The binder, a nanobody, covers a surface of a bacterial dehydrogenase made mostly of loops and bordered by strands and helices, where exposed hydrophobic side chains lie among acidic and basic ones. Structures and binding outcomes are all computed, and none comes from an experiment.

Target sequence: MSLLKNKTIIVTGAGGNIGQAYCRGFLAMGANVVAADLVDISREAAAWGSADRVLVVTADVVRQQDCDAMAAAAVSKFGRIDGLLNNAGFFKSASFGSFLDIPADEWNLCYEVNVKGSWQCIKAVHAQMKLQGQGSIVNVSSNTPYKGVPNFLHYVSSKAAIVGLSRALAREVGGDGIIVNTLCPDLIPDDDIIARQGTIADERIIAGRCIRRTQLPEDMVGAAAFLFSDLAGFVTGQSLLVNGGAHFN

Starting nanobody, numbered sequentially along the chain: QVQLQESGGGLVQPGGSLRLSCAASGLNASYLEMSWYRQAPGKERELVATTILSLDTIQYADSVKGRFTISRDNAKNTVSLQMNSLKPEDTAVYYCNLKVVYSDADYQYWGQGTQVTVSS

This is the structural model for those sequences.
């Protein structure tokens, strides 16, 4: 499958389970992948194959200089940036609890990673995409704003902010040939999530879906790949819920 | 590869002092939760002190408050534990722990441990 042939796609948060699924899927579709994470994920990346089309970068999205260095490294290795997937996020360590009890430091960190970090990576890639007259930015939001999930206010509101950020940027950069969209996953459980929330929470979520099974990291790949492909050229400012029909927008 | 390099353990008499150090490498993160844990023979591993680098967060276990002081070098991703007024009950293997508190990947790492022995 060659849907992403010769596309260079930066994936932030590439070391997580969903991040790795994106990277594997994009590589299988012919992309070059710049895999960015807080730690050196070269060992994980070696298992994906296609070593000549993978660049591993350590970058913290909360630091603009790291985002800029990441974009520069992508251009140095592959000569272009066709896609940015803002997948890095603050989710698993975010506290559940009353809005009255959210620690201020945790609130700030949540917004710094989820909102500011996305904006900083977009700034880092913009000049190159503008020079090319072409680019696709995909910001990972969540189904939680559409559900109105209680007791998770900082996370839910930060993911809602991604929708507004994406819509406003779509208008600002459309004239540069750049599209900006969001992907909204539902719960994709891993061992840590199961330990915190149990399997009963996933079973209840499944019951509310049209497609009644556990959502897997691989379920995100097709929607993302489409948005990075030449087939998505008239799709911008949109939010695509990848949730098995749990909710509609 | 993320690595934690611990140093500073040893044998000391009651009332003495030791300084432990732990340096992290192989990661690029603004906010690292770095902690000291200890495990005495036959006991469960317990938290001694914790800090988040680049923030003002510092917490101590009640059993070491006033005797132990954690300090940080944010530029070197290094924490140190100054242990004063040591008691025989402080004898344990001390472990450095590092956790990235704002990643959805499970980035938590342990040092190899350093022995602290307080005996006459």
């Amino acid at each position: 499958m060659s849907l992403l042939k010769n596309k260079t796609i930066i994936v932030t948060g590439a070391g997580g389970n969903i991040g790795q699924a994106y990277c594997r899927g994009f590589l299988a579709m012919g992309a070059n992948v710049v895999a960015a994470d807080l730690v050196d994920i070269s060992r994980e990346a070696a298992a994906w194959g296609s070593a000549d089309r993978v660049l591993v970068v350590t970058a913290d999205v909360v630091r603009q200089q790291d985002c800029d260095a990441m974009a520069a490294a992508a251009v140095s290795k592959f000569g272009r940036i066709d896609g940015l997937l803002n997948n890095a996020g603050f989710f698993k360590s975010a506290s559940f609890g009353s809005f009255l009890d959210i620690p201020a430091d945790e609130w700030n960190l949540c917004y710094e990673v989820n909102v500011k970090g996305s904006w900083q990576c977009i700034k880092a890639v913009h000049a190159q995409m503008k020079l090319q007259g072409q680019g696709s930015i995909v910001n990972v939001s969540s189904n939680t704003p559409y559900k109105g999930v209680p007791n998770f206010l900082h996370y839910v509101s930060s993911k809602a902010a991604i929708v507004g950020l994406s819509r406003a940027l779509a208008r600002e950069v459309g004239g540069d040939g750049i599209i900006v969209n969001t992907l909204c996953p539902d719960l994709i459980p891993d061992d840590d999530i199961i330990a915190r929330q149990g399997t009963i929470a996933d079973e209840r979520i499944i019951a509310g879906r049209c497609i009644r099974r556990t959502q897997l990291p691989e379920d995100m790949v097709g929607a993302a790949a489409f948005l990075f492909s030449d087939l998505a050229g008239f799709v911008t400012g949109q939010s695509l819920l990848v949730n098995g029909g749990a909710h509609f927008n | 590869q993320v690595q934690l390099q611990e140093s500073g353990g040893g044998l000391v008499q009651p009332g003495g002092s030791l300084r432990l150090s732990c340096a992290a490498s192989g990661l690029n993160a603004s906010y690292l939760e770095m902690s000291w844990y200890r495990q005495a023979p036959g006991k469960e591993r317990e938290l001694v002190a914790t800090t988040i680098l680049s923030l003002d967060t510092i917490q101590y276990a009640d059993s070491v408050k006033g005797r132990f002081t954690i300090s940080r070098d944010n530029a070197k991703n290094t924490v140190s534990l100054q242990m004063n007024s040591l008691k025989p009950e402080d004898t344990a293997v001390y472990y450095c722990n590092l956790k990235v508190v704002y990643s959805d990947a499970d980035y938590q790492y342990w040092g190899q441990g350093t022995q602290v022995t307080v005996s006459s």

The binder makes contact mainly through its CDR1 and CDR3 loops. Each mutant edits the parent sequence, meaning the best design so far.

Against the parent sequence, a mutant combining alanine 29 to phenylalanine, tyrosine 107 to phenylalanine and tyrosine 109 to tryptophan likely loses on binding by a wide margin. In the parent, Ala29 rests on target Leu38, Tyr107 hydrogen-bonds to target Asp37, and the binder's Tyr109 grazes target Val39. Added bulk or the missing hydroxyl could be responsible, but no reliable pose emerges to distinguish them.

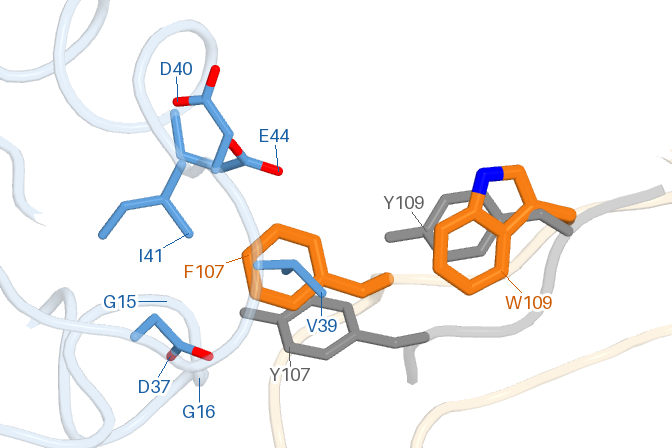
Tyrosine 107 to phenylalanine and tyrosine 109 to tryptophan near target Asp37 and Val39, with old side chains gray, new ones orange and target residues blue. Throughout, dashed lines are the polar contacts of just the one model drawn; the discussion ignores those that don't recur across predictions.

In simulations, the mutant with serine 30 to proline, tyrosine 31 to leucine and aspartate 104 to serine binds far less favorably than the parent. Its placement is uncertain. Proline lacks the backbone NH with which Ser30 can bond to target Asp60, leucine cannot reproduce Tyr31's hydrogen bond to target Glu112, and serine may not reach the backbone of target Phe91 and Lys92 as Asp104 does.

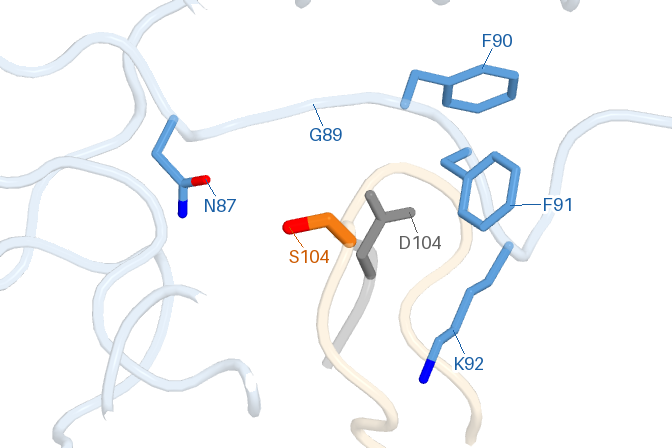
Aspartate 104 to serine beside target Phe91 and Lys92.

Under serine 30 to threonine, predicted affinity moves upward. This CDR1 residue keeps its backbone bond to target Asp60 and its side-chain bonds to target Asp60 and Arg63, so the contacts do not explain the gain. Threonine's branching may steady the hydroxyl. This mutant becomes the parent.

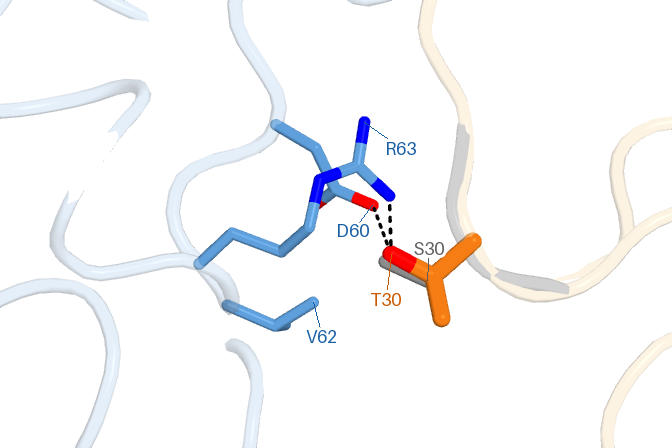
Serine 30 to threonine beside target Asp60, Val62 and Arg63.

Our calculations indicate that asparagine 28 to leucine, tyrosine 102 to alanine and tyrosine 107 to phenylalanine together disfavor complex formation. Leu28 loses Asn28's hydrogen bonds to target Leu38, Thr58, Arg63 and Asp66. Ala102 largely vacates the hydrophobic patch of target Leu38, Phe90, Leu109 and Val113, and gives up a bond to target Asp60. Phe107 still packs but cannot bond to target Asp37. New backbone bonds from CDR2 to target Asp105 apparently do not compensate.

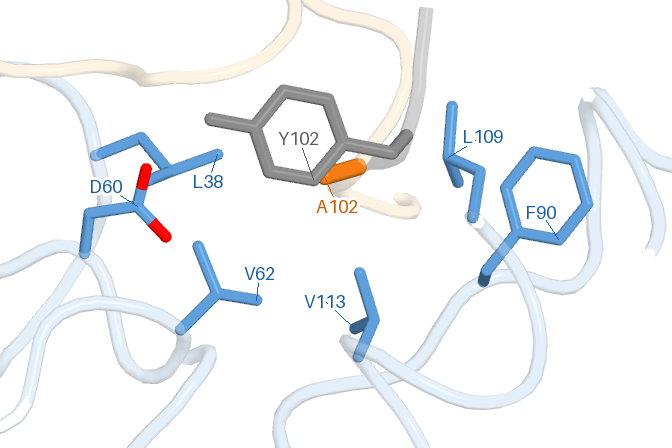
Tyrosine 102 to alanine among target Leu38, Asp60, Phe90, Leu109 and Val113.

Against the parent, alanine 29 to serine, aspartate 104 to glutamate and aspartate 106 to glutamine likely lose heavily on binding. Ser29 still rests on target Leu38, and Gln106 removes a like-charge approach to target Asp192 while packing on target Lys92. The longer Glu104, however, loses the side-chain bonds to the backbone of target Phe91 and Lys92, which may account for part of the decline.

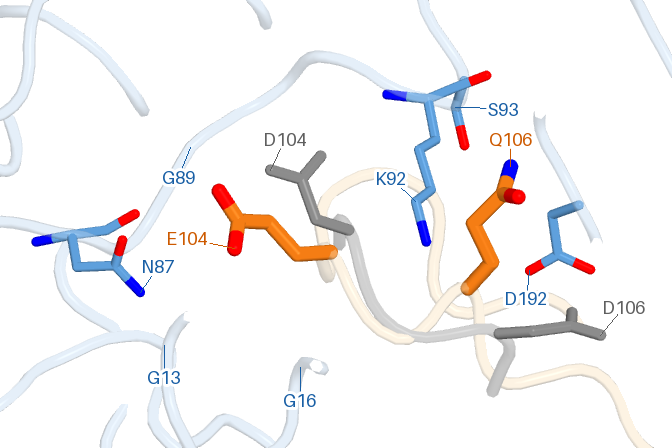
Aspartate 104 to glutamate and aspartate 106 to glutamine near target Lys92 and Asp192.

In simulations, the mutant with threonine 30 to histidine, alanine 105 to valine and aspartate 106 to tyrosine binds much less favorably than the parent. No dependable pose is found. All three side chains grow, and histidine may fit poorly where Thr30's small hydroxyl bridges target Asp60 and Arg63. Valine may also crowd target Gly15 and Gly16, which Ala105 only brushes.

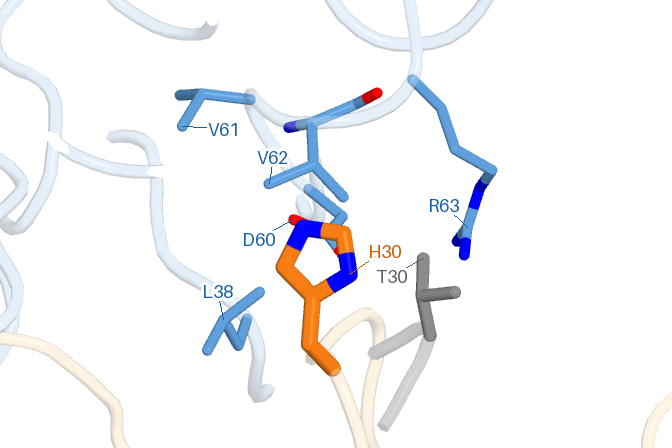
Threonine 30 to histidine, overlaid on the parent's pose, near target Asp60 and Arg63.

Under glycine 26 to valine, asparagine 28 to arginine and tyrosine 107 to serine, predicted affinity moves downward. Arg28 forms a salt bridge with target Asp66, but it approaches the like charge of target Arg63 and loses Asn28's hydrogen bonds. Ser107 forfeits the ring's packing and the bond to target Asp37, while Val26 makes no lasting contact. One salt bridge seems a poor exchange for these losses.

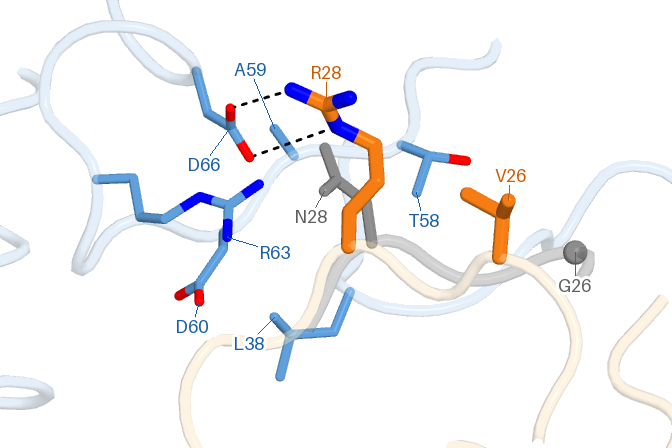
Asparagine 28 to arginine and glycine 26 to valine, with target Thr58, Arg63 and Asp66.

Our calculations indicate that aspartate 104 to glutamate, aspartate 106 to tyrosine and tyrosine 107 to arginine strongly disfavor complex formation. The complex cannot be modelled with confidence. Arginine might pair with target Asp37, but it lacks the ring that covers target Val39, and glutamate may again be too long for the backbone bonds of Asp104.

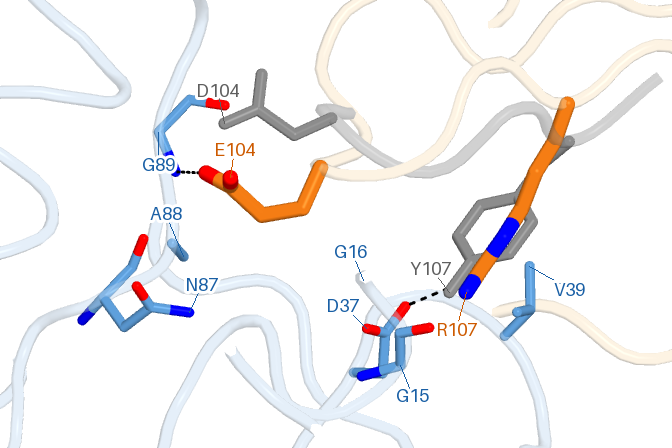
Aspartate 104 to glutamate and tyrosine 107 to arginine near target Asp37, Val39 and Gly89.

Against the parent, asparagine 28 to isoleucine, tyrosine 102 to tryptophan and aspartate 106 to glutamine likely lose on binding. Ile28 retains the backbone bond to target Leu38 but none of the side-chain bonds. Trp102 occupies the hydrophobic patch without bonding to target Asp60, and Gln106 packs on target Lys92 and Asp192. The lost hydrogen bonds plausibly outweigh the charge relief.

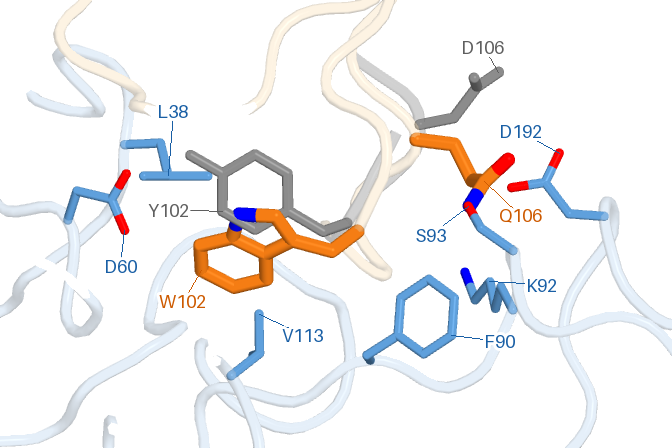
Tyrosine 102 to tryptophan and aspartate 106 to glutamine, with target Asp60, Phe90, Lys92 and Asp192.

In simulations, the aspartate 56 to asparagine mutant binds about as favorably as the parent. Neither side chain holds a steady target contact from this CDR2 position, so its charge appears to matter little. The edit is not kept.

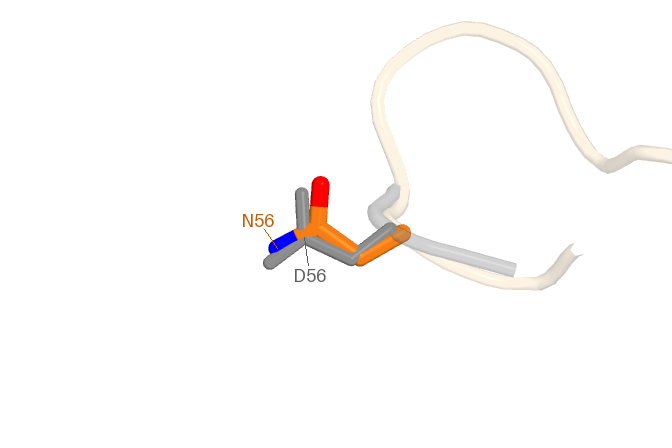
Aspartate 56 to asparagine, with no target residue near enough to draw.

Under leucine 27 to tyrosine, tyrosine 102 to serine and aspartate 104 to phenylalanine, predicted affinity falls. Tyr27, like leucine, only skims target Leu38 and Val39. Phe104 trades side-chain hydrogen bonds for packing on target Gly89 and Phe91 and a backbone bond to the former. Ser102 leaves the hydrophobic patch mostly bare and loses target Asp60, a probable cost.

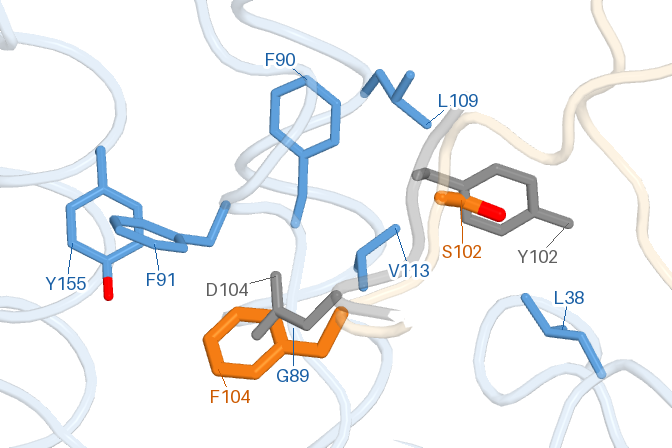
Aspartate 104 to phenylalanine and tyrosine 102 to serine near target Gly89, Phe90, Phe91 and Leu109.

Our calculations indicate that asparagine 28 to threonine is roughly neutral toward complex formation. Thr28 keeps the bonds to target Leu38, Arg63 and Asp66, and exchanges the one to target Thr58 for broader packing and a backbone bond to target Arg63. A small polar residue of either kind appears adequate, and the parent keeps Asn28.

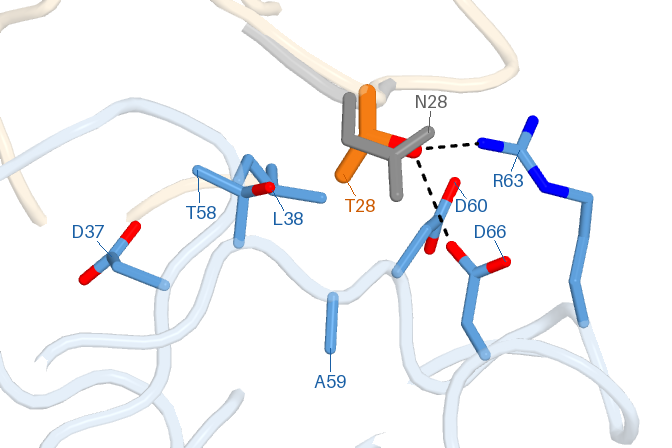
Asparagine 28 to threonine among target Leu38, Thr58, Arg63 and Asp66.

Against the parent, lysine 99 to arginine, valine 100 to isoleucine and valine 101 to isoleucine likely win on binding. Arg99 hydrogen-bonds to target Ser93, where lysine had no steady partner. The longer isoleucines firm up glancing contacts: Ile100 packs on target Leu38, and Ile101 packs on target Leu109 and bonds through its backbone to target Ser93. Asp104 loses one bond to target Lys92. No single edit can be credited, and all three CDR3 edits pass into the new parent.

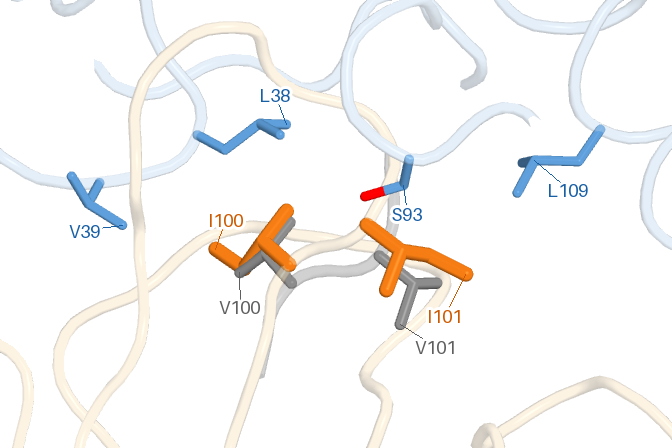
Valine 100 to isoleucine and valine 101 to isoleucine beside target Leu38, Ser93 and Leu109.

In simulations, the mutant with alanine 29 to methionine, arginine 99 to tyrosine and tyrosine 107 to phenylalanine binds far less favorably than the parent. Its pose is unresolved. Methionine may crowd target Leu38, tyrosine may miss Arg99's bond to target Ser93, and phenylalanine has no hydroxyl for target Asp37.

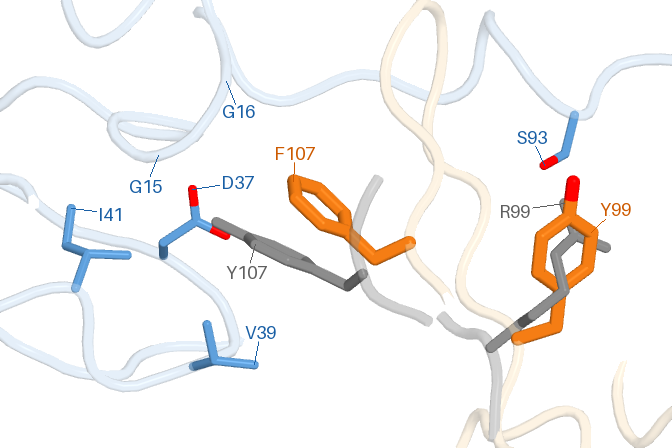
Tyrosine 107 to phenylalanine and arginine 99 to tyrosine, overlaid on the parent's pose, near target Asp37, Val39 and Ser93.

Under asparagine 28 to threonine, threonine 57 to lysine and isoleucine 101 to valine, predicted affinity moves downward. Lys57 turns a hydrogen bond with target Asp105 into a salt bridge, and Asp104 regains bonds to the target backbone, but Val101 no longer packs on target Leu109. Because Thr28 alone is neutral in the earlier parent and again keeps most of its bonds, the cost probably lies with the other two edits.

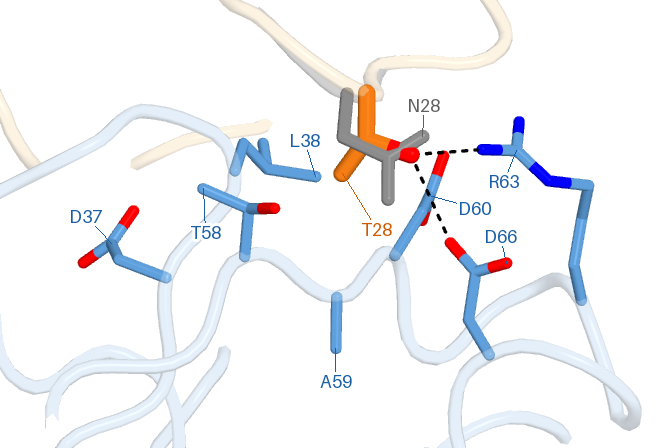
Asparagine 28 to threonine beside target Thr58, Ala59, Arg63 and Asp66.

Our calculations indicate that leucine 55 to isoleucine, arginine 99 to asparagine and tyrosine 107 to glutamine disfavor complex formation. Ile55 and Asn99 make no steady target contact. Gln107 bonds to target Ser93 in place of Arg99 but abandons target Asp37 and Val39. CDR1 also seems to shift, gaining a backbone bond to target Asp40 while Asn28 loses target Arg63 and Asp66.

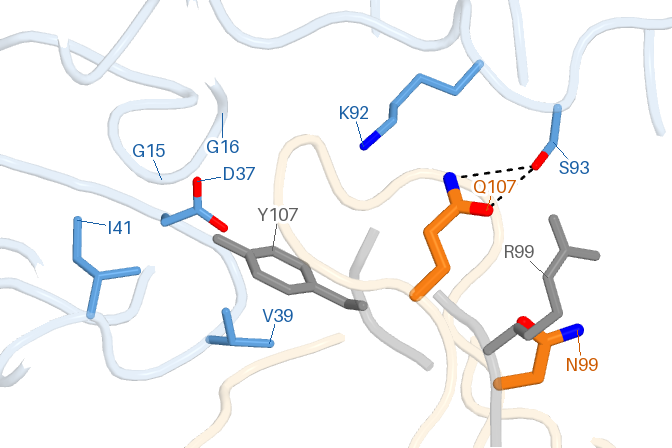
Tyrosine 107 to glutamine and arginine 99 to asparagine near target Asp37, Val39 and Ser93.

The best design overall carries Thr30, Arg99, Ile100 and Ile101. It is predicted to bind far better than the starting nanobody, with moderate confidence in the modelled interface.

Final sequence: QVQLQESGGGLVQPGGSLRLSCAASGLNATYLEMSWYRQAPGKERELVATTILSLDTIQYADSVKGRFTISRDNAKNTVSLQMNSLKPEDTAVYYCNLRIIYSDADYQYWGQGTQVTVSS

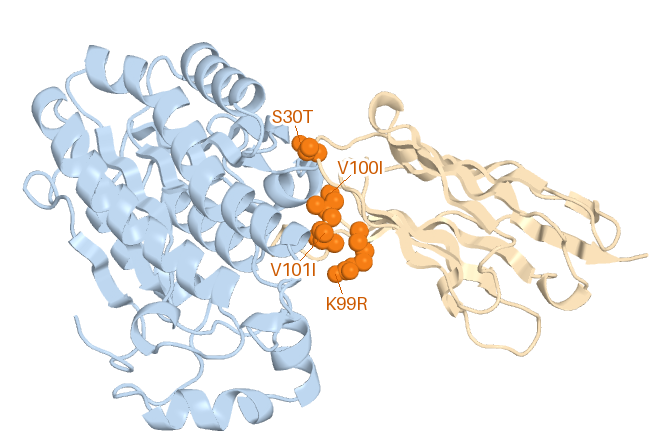
The final complex, with the target pale blue, the binder pale orange and side chains that differ from the start as orange spheres.

On this target, the predictions favor hydrophobic packing ringed by well-placed hydrogen bonds. In CDR1 they favor asparagine or threonine at binder position 28 for target Arg63 and Asp66, threonine at 30 for target Asp60 and Arg63, and retaining Ala29 and Tyr31. In CDR3 they favor tyrosines at 102 and 107, whose rings cover the target's Leu38–Phe90–Leu109–Val113 patch and Val39 while their hydroxyls reach target Asp60 and Asp37. Arg99, Ile100 and Ile101 are favored as a set, with Asp104 retained beside target Lys92. Changes to avoid are bulk at 29 or 30, nonpolar or positive residues at 28, replacing either CDR3 tyrosine, and giving up hydrogen bonds or packing for a salt bridge or charge relief. These cautions rest on combined edits, so the contribution of each remains an inference.